The binder covers a patch of Vibrio 8-oxo-dGTP diphosphatase where an exposed β-strand lies beside a helix and a hydrophobic loop. The strand offers backbone hydrogen bonds, while the helix presents a mixture of charged and nonpolar side chains. All structures and outcomes described here are computed, and none comes from a binding experiment.

Target sequence: MENRINLRGFNMQVHPCVSFILLKDNQILLEKRAKEKACDPNMVAIPGGHMEAGESQIETLEREVTEELGVKVTQADYLCSLYHPTSELQLLHYYVVRGWQGELSCHEAESVFWTPLHNQAADTEADNTALQELIRLQQHGLFQQPPRQQKVSKSSKIQPTLKLSGKIGTQG

Starting design, a 78-residue minibinder: MTLKERMLEILRAESKKLREIEAGGLTYEFWQRGNLLKVFAIDEDGDYEPFIFKAESPEKVEKLAEEVIEAIIEAARQ

Here is the predicted structure of the unmutated complex.
Amino acid sequence: MENRINLRGFNMQVHPCVSFILLKDNQILLEKRAKEKACDPNMVAIPGGHMEAGESQIETLEREVTEELGVKVTQADYLCSLYHPTSELQLLHYYVVRGWQGELSCHEAESVFWTPLHNQAADTEADNTALQELIRLQQHGLFQQPPRQQKVSKSSKIQPTLKLSGKIGTQG
Amino acid sequence: MTLKERMLEILRAESKKLREIEAGGLTYEFWQRGNLLKVFAIDEDGDYEPFIFKAESPEKVEKLAEEVIEAIIEAARQ
Repeated sequence: MENRINLRGFNMQVHPCVSFILLKDNQILLEKRAKEKACDPNMVAIPGGHMEAGESQIETLEREVTEELGVKVTQADYLCSLYHPTSELQLLHYYVVRGWQGELSCHEAESVFWTPLHNQAADTEADNTALQELIRLQQHGLFQQPPRQQKVSKSSKIQPTLKLSGKIGTQG
Repeated sequence: MTLKERMLEILRAESKKLREIEAGGLTYEFWQRGNLLKVFAIDEDGDYEPFIFKAESPEKVEKLAEEVIEAIIEAARQ
């Protein structure tokens, strides 16, 4: 499926979504979507969800990661946005998540699993394009594993601050 | 240099600039890498976020850019 959008008057409804690439040890977390989903049923995909009215991309990211995976995001960076035509036209805002608190659990998808980033195991063209972009940026030294950790004080074991790239691209 | 700044610098070094426009209080830069159209929407703080569109072929990227530009301008008029 092509990422090219139909721009007849820019009046076509676009459904903004956030997709989150959890990255750890050069592996990413993918989901097997339930067969009952309206969009991309049964597919292996990067987890994500629709932005609700009035939410920023950051608010959506935090809510959806908690709802789908049961953890609190502590470090995430914007990667890119892509259009994905499915049963509806989606605008996917991709974030790379390299820090979270809590134990991952699968609350919405049929299952979640880790796979090497370079396997390009997703079923949609949009997800694989985003993963290829991440791989290219890693080849330039970006989105690497966190710096070597130092012992933190007994009051904190993790000191990441969630920093997001901003509001560009949420409303065009 | 921040992660975002490094990312945009790399993307710009690997891509050919096609156009720049201003609309709705934002600056939009249009860049091409192969069959990908990358649109950087730049806000008043200088934050850059690339939107990636995939054309059928490299030769069709400029036409896609024109379509996206018209859509941005029309949206800014509302």

In the starting model, the binder's fourth strand pairs with the target strand at S81, and its first helix rests against target L137, H140, L142 and F143. Each mutant is made from, and compared with, the current lead, which is the best design so far and initially the starting design.

## Mutant 1: M7V and F51D

The pair M7V and F51D is predicted to bind far worse. In the current lead, binder M7 on the first helix contacts target L137 and F143, while binder F51 on the fourth strand lies against target S81 and L91. The mutant has no reliable docked position. Shortening one hydrophobic side chain and replacing another with a charge could each be costly, but their effects cannot be separated here.

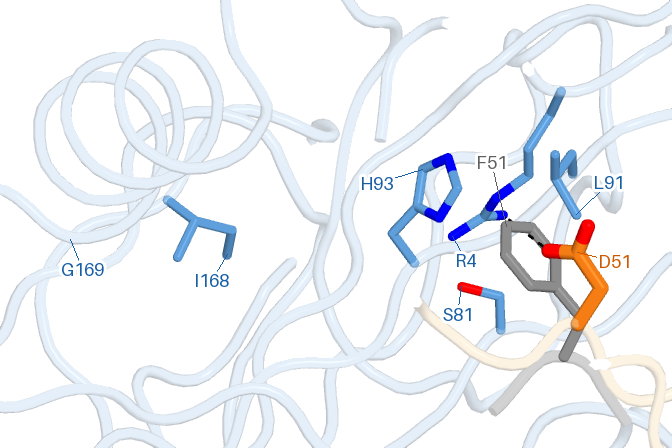
F51D near target R4, S81, L91 and H93, with the old side chain in gray, the new one in orange and target residues in blue. Throughout, dashed lines are the polar contacts of just the one model drawn; only those that persist from model to model count as bonds in the text.

## Mutant 2: K54L

K54L is predicted to be neutral. Binder K54, on the fourth strand, forms a salt bridge with target E125, whereas leucine simply rests against that glutamate in a shifted pose. The charge pair appears to add little, as is common where water competes for both partners. The edit is not kept.

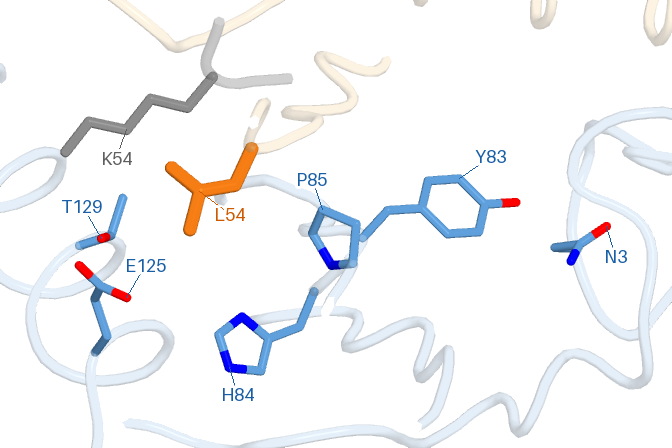
K54L with target Y83, E125 and T129.

## Mutant 3: A71M

With A71M, on the second helix, predicted binding stays about the same. The alanine touches target L7, while the longer methionine meets target F10 as the binder moves. One nonpolar contact seems to substitute for another, and the current lead stands.

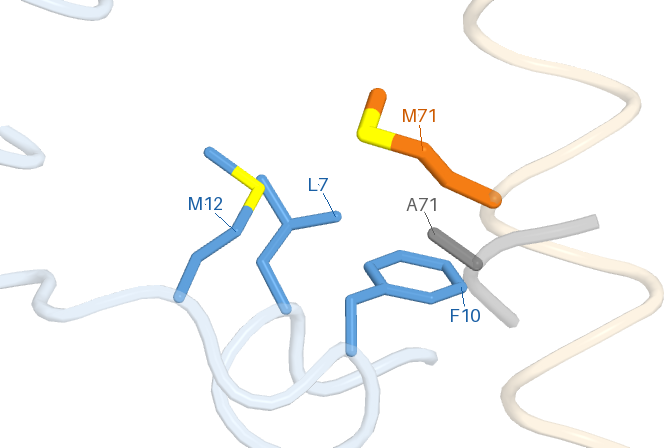
A71M beside target L7, F10 and M12.

## Mutant 4: L3G

L3G is predicted to destabilize the complex. Binder L3, early in the first helix, sits against target D77, L142 and F143, and without it the binder cannot be placed with confidence. Glycine removes the side chain and also tends to loosen helices, so either effect may contribute.

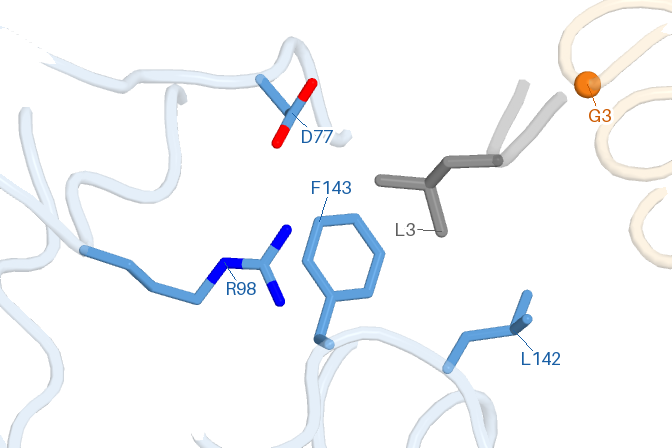
L3G laid onto the earlier design's pose, with target D77, R98, L142 and F143.

## Mutant 5: E56N

The score is essentially indifferent to E56N. This binder loop position makes no lasting contact with the target as either glutamate or asparagine. Although the pose changes, the charge apparently matters little, and E56 stays.

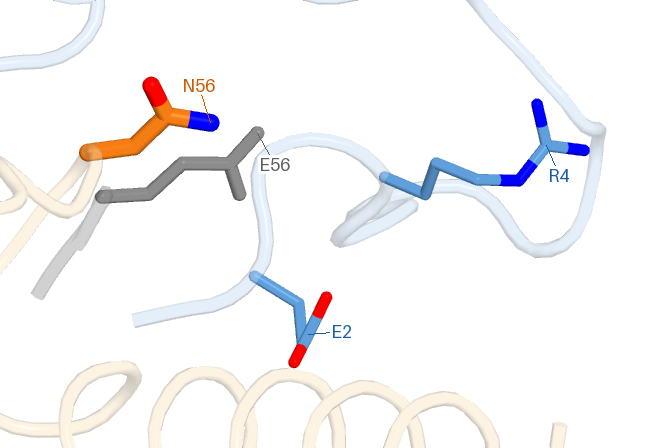
E56N with target E2 and R4.

## Mutant 6: K54T

K54T is computed to be neither favorable nor unfavorable, and is not adopted. The binder shifts, and the short threonine only grazes target E125 and T129. Two unlike replacements have now removed the salt bridge to E125 without a clear penalty, which suggests that it is dispensable.

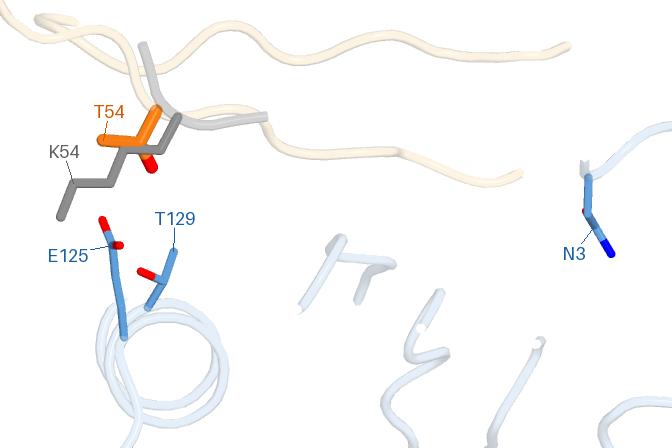
K54T near target N3, E125 and T129.

## Mutant 7: M7Y and E9F

Together, M7Y and E9F are predicted to be deleterious. Both lie on the binder's first helix, where M7 contacts target L137 and F143 and E9 has no consistent partner. A rigid tyrosine may fit poorly where flexible methionine sits, but the mutant yields no trustworthy pose, and E9F may share the blame.

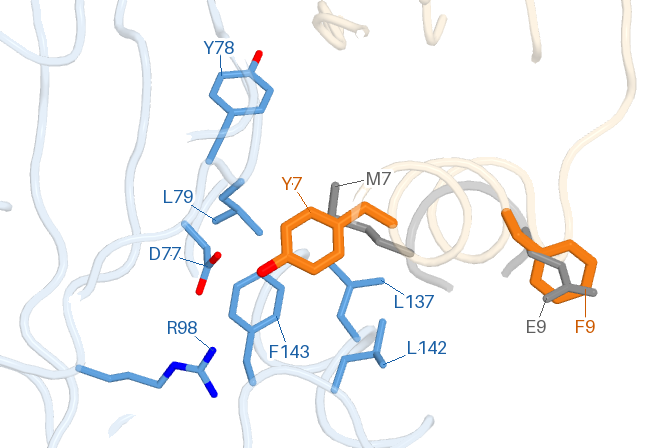
M7Y and E9F laid onto the earlier design's pose, with target L79, L137, L142 and F143.

## Mutant 8: K38Y

K38Y is predicted to bind far better, and this mutant becomes the current lead. On the binder's third strand, lysine forms a salt bridge with target E133. Tyrosine keeps the same partner, hydrogen bonding to it and also packing against it. A plausible reading is that the broad, rigid ring covers this part of the target helix better than a mobile charged chain does. The pose adjusts, and the gain comes even though binder R6 loses its hydrogen bond to the backbone of target H140 and binder A71 leaves target L7.

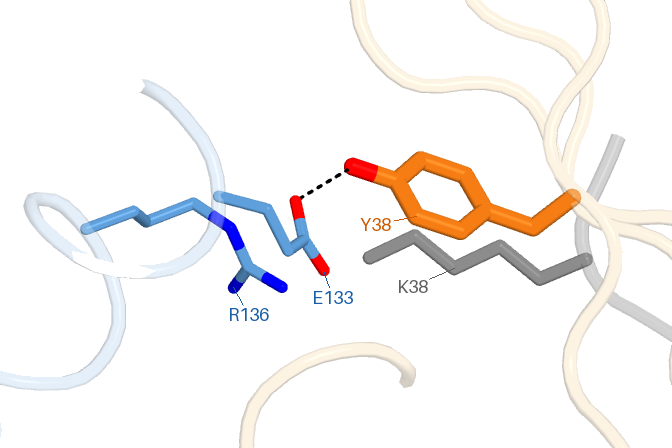
K38Y with target E133 and R136.

## Mutant 9: L3I and E49L

The mutant carrying L3I and E49L is inferior by the score to the current lead, which now contains Y38. Binder I3 keeps target D77 and F143 but loses L142. On the fourth strand, binder E49 hydrogen bonds to target Q57, whereas leucine leans on target Y78. Binder M7 also parts from target F143 as the pose moves. The cost could lie in the lost polar contact, the thinner helix packing, or both.

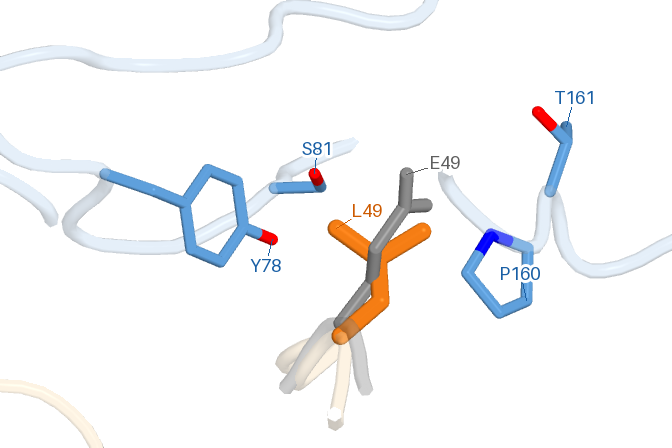
E49L near target Y78 and S81, with the old binder laid onto the new pose.

## Mutant 10: L3I and M7Q

Combining L3I with M7Q is computed to be strongly unfavorable. Binder I3 again misses target L142. In the current lead, binder M7 reaches target L79, L137 and F143, but glutamine retains only L137 in the altered pose. Both edits withdraw packing from the same hydrophobic patch, which probably accounts for the decline.

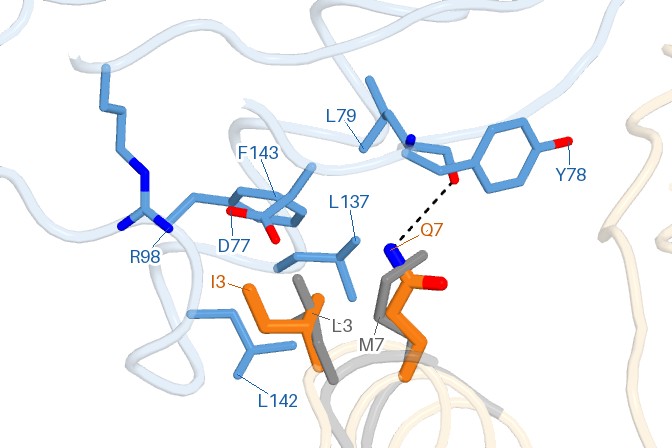
M7Q and L3I with target D77, L79, L137, L142 and F143.

## Mutant 11: M7V and I52Y

M7V with I52Y is predicted to destabilize the complex greatly. The shorter V7 keeps target L137 and F143 but no longer reaches L79. Binder I52, on the fourth strand, fits against target C80, L82 and E133 and pairs its backbone with S81. Tyrosine preserves these contacts and adds a hydrogen bond to E133. However, the binder moves, its Y38 loses hold of E133, and its P50 stops packing against target Y78. The new tyrosine may displace a more useful interaction, although M7V could also be responsible.

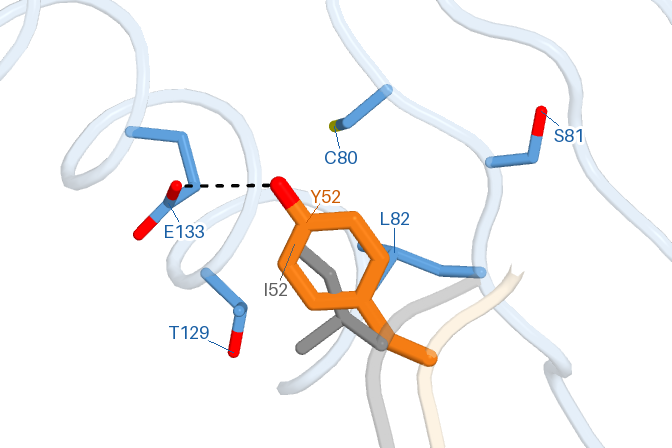
I52Y among target C80, S81, L82, T129 and E133.

## Mutant 12: M7Q

On its own, M7Q is predicted to bind far worse. In a shifted pose, glutamine keeps target L137 and gains a hydrogen bond to the backbone of target Y78, but gives up L79 and F143. The new bond apparently cannot repay the lost packing and the cost of taking an amide out of water. This edit alone could explain the result for mutant 10.

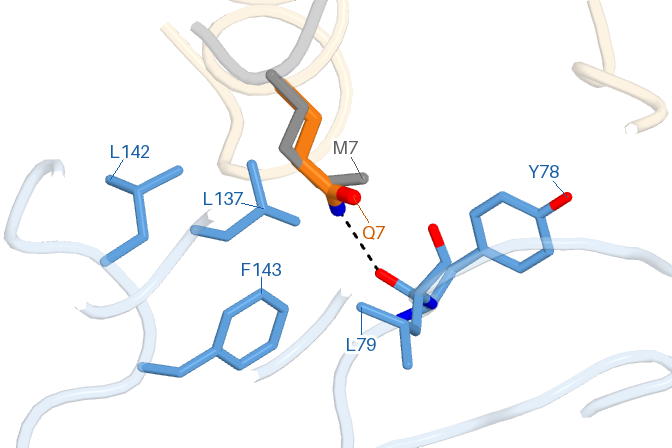
M7Q with target Y78, L79, L137 and F143.

## Mutant 13: L3F

L3F is predicted to be highly deleterious. Phenylalanine touches the same target residues as leucine: D77, L142 and F143. Binder R6 and Y38 even gain hydrogen bonds, to the backbone of target H140 and to target R136 respectively, while binder M7 trades target L79 for L142. The bulky ring may disturb the seating of M7, but the contacts do not clearly explain so large a loss.

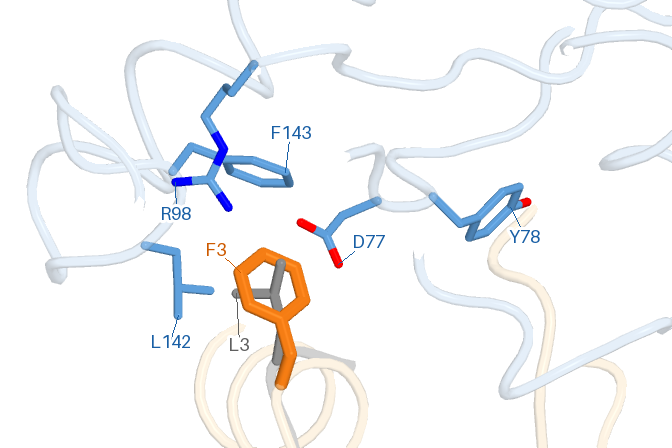
L3F near target D77, L142 and F143, with the old binder laid onto the new pose.

## Mutant 14: D43A and I52H

D43A and I52H give a mutant that is far inferior by the score. Binder position 43, on the third strand, has no stable target contact before or after. H52 retains the isoleucine's contacts with target C80, L82 and E133 and its backbone pairing with S81, but the pose changes and binder Y38 no longer packs against E133. As in mutant 11, a polar ring at position 52 accompanies a disturbance at Y38. This suggests a preference for an aliphatic side chain, though neither mutant isolates it.

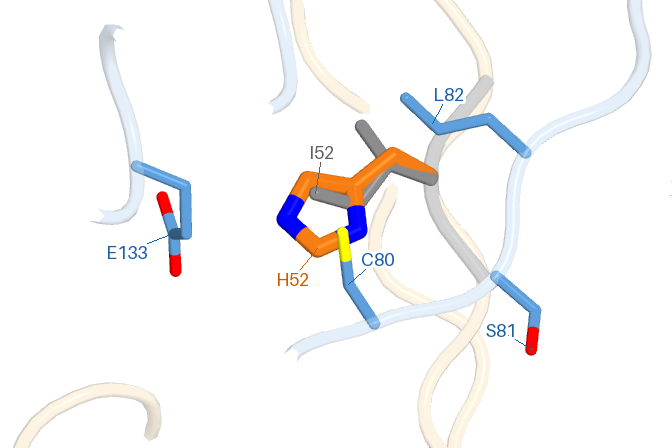
I52H with target C80, S81, L82 and E133, the old binder laid onto the new pose.

## Mutant 15: L3I and P50V

L3I together with P50V is predicted to stabilize the complex greatly, and both edits enter the current lead. On the fourth strand, V50 keeps the proline's backbone hydrogen bonds to target Y78 and S81, while its packing moves from Y78 to C80. Binder I3 now touches only target F143. As the binder resettles, its Y38 gains a hydrogen bond to target R136 and its K54 draws away from target E125.

Valine favors β-strand geometry, which proline's ring tends to distort, so it may improve the pairing of the two strands. P50V is thus the likelier source of the gain, especially as L3I appears earlier in two poorer mutants, but neither edit is tested alone.

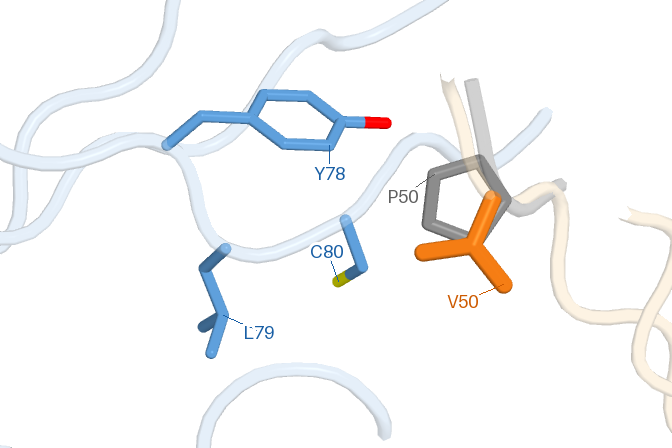
P50V beside target Y78, L79 and C80.

## Mutant 16: Y38F and E67L

Y38F and E67L are predicted to be neutral as a pair, and neither is kept. Lacking the hydroxyl, binder F38 loses the hydrogen bonds to target E133 and R136 but still lies against E133. Position 67, on the second helix, stays clear of the target. Elsewhere, binder K54 regains target E125 and binder F53 loses target L7. Unless these other changes compensate, the ring at position 38 seems to matter more than its hydrogen bonds.

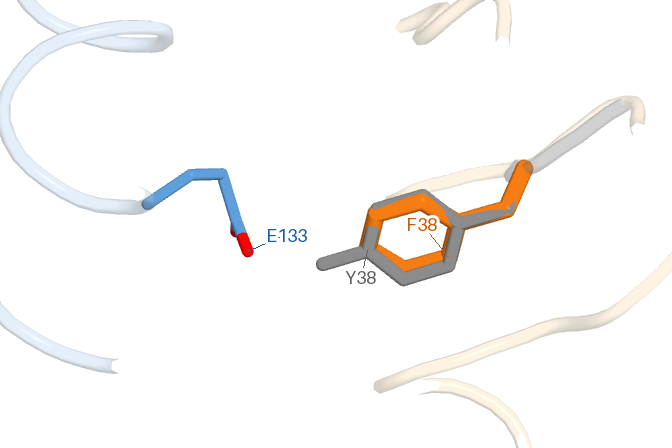
Y38F at target E133, with the old binder laid onto the new pose.

## Mutant 17: A41L

A41L leaves predicted binding about where it was. Alanine on the binder's third strand has no regular target contact, whereas leucine reaches target L7. Binder F53 and A71 pick up target R8, while binder K4 loses target Y78 and binder F51 loses target I5. The gains and losses may cancel, and A41 remains.

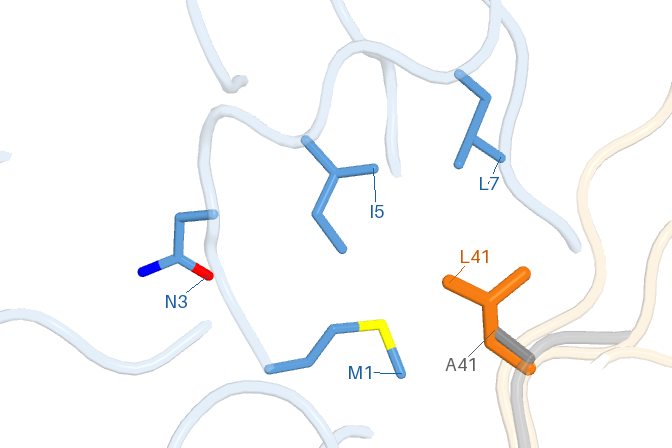
A41L with target M1, N3, I5 and L7.

## Mutant 18: F51S and L64V

With F51S and L64V, the design is about level by the score, so the current lead is unchanged. Binder F51 touches target I5, S81, Y83 and L91, while serine instead hydrogen bonds to the backbone of S81. Position 64, on the second helix, has no persistent target contact in either form. Binder I52 gains target T129, but binder E14 stops packing against target H140, binder R33 loses a salt bridge to target E133, and binder Y38 loses its bond to target R136. The ring at position 51 appears replaceable despite its broad contact, which points to the added charge or to M7V as the difficulty in mutant 1.

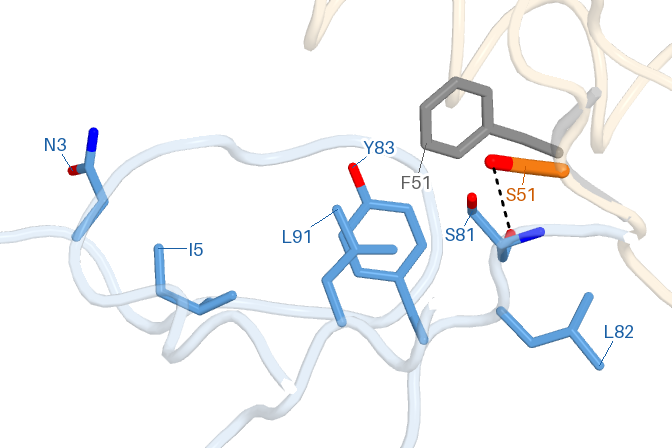
F51S near target I5, S81, Y83 and L91.

## What the target asks of a binder

The best design overall is mutant 15, which carries L3I, K38Y and P50V. It is predicted to bind far better than the starting design, and its interface is modelled with confidence.

Final sequence: MTIKERMLEILRAESKKLREIEAGGLTYEFWQRGNLLYVFAIDEDGDYEVFIFKAESPEKVEKLAEEVIEAIIEAARQ

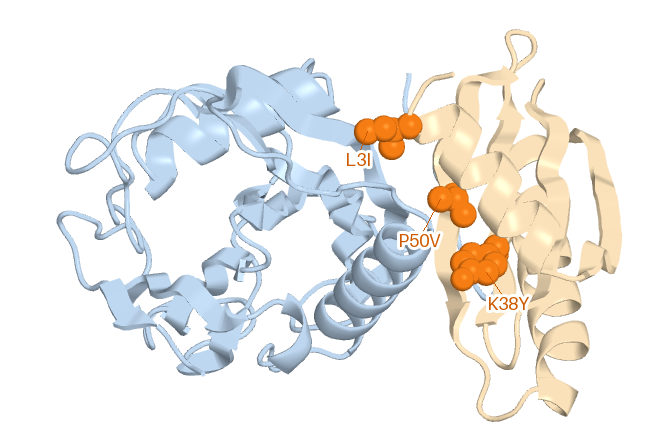
The whole final complex, with the target in pale blue, the binder in pale orange and the side chains that differ from the start as orange spheres.

The predictions favor a binder strand that pairs with the target at Y78 and S81, with branched aliphatic side chains, V50 and I52, covering target C80 and L82. Beside this strand, they favor an aromatic ring at binder position 38 against target E133, and its hydroxyl appears optional. On the first helix, they favor flexible, nonpolar M7 in the patch formed by target L79, L137, L142 and F143, supported by leucine or, alongside V50, isoleucine at position 3. Binder I10 and E14 extend this face toward target H140 and R136, though no edit tests them.

The predictions argue against glycine or phenylalanine at binder position 3 and glutamine at position 7. With less certainty, because the edits come in pairs, they also discourage valine or tyrosine at 7, aspartate at 51 and polar rings at 52. The edits tried at positions 41, 54, 56 and 71 make little computed difference. Across this surface, the models favor well-fitted packing, and an extra hydrogen bond does not rescue a design that disturbs it.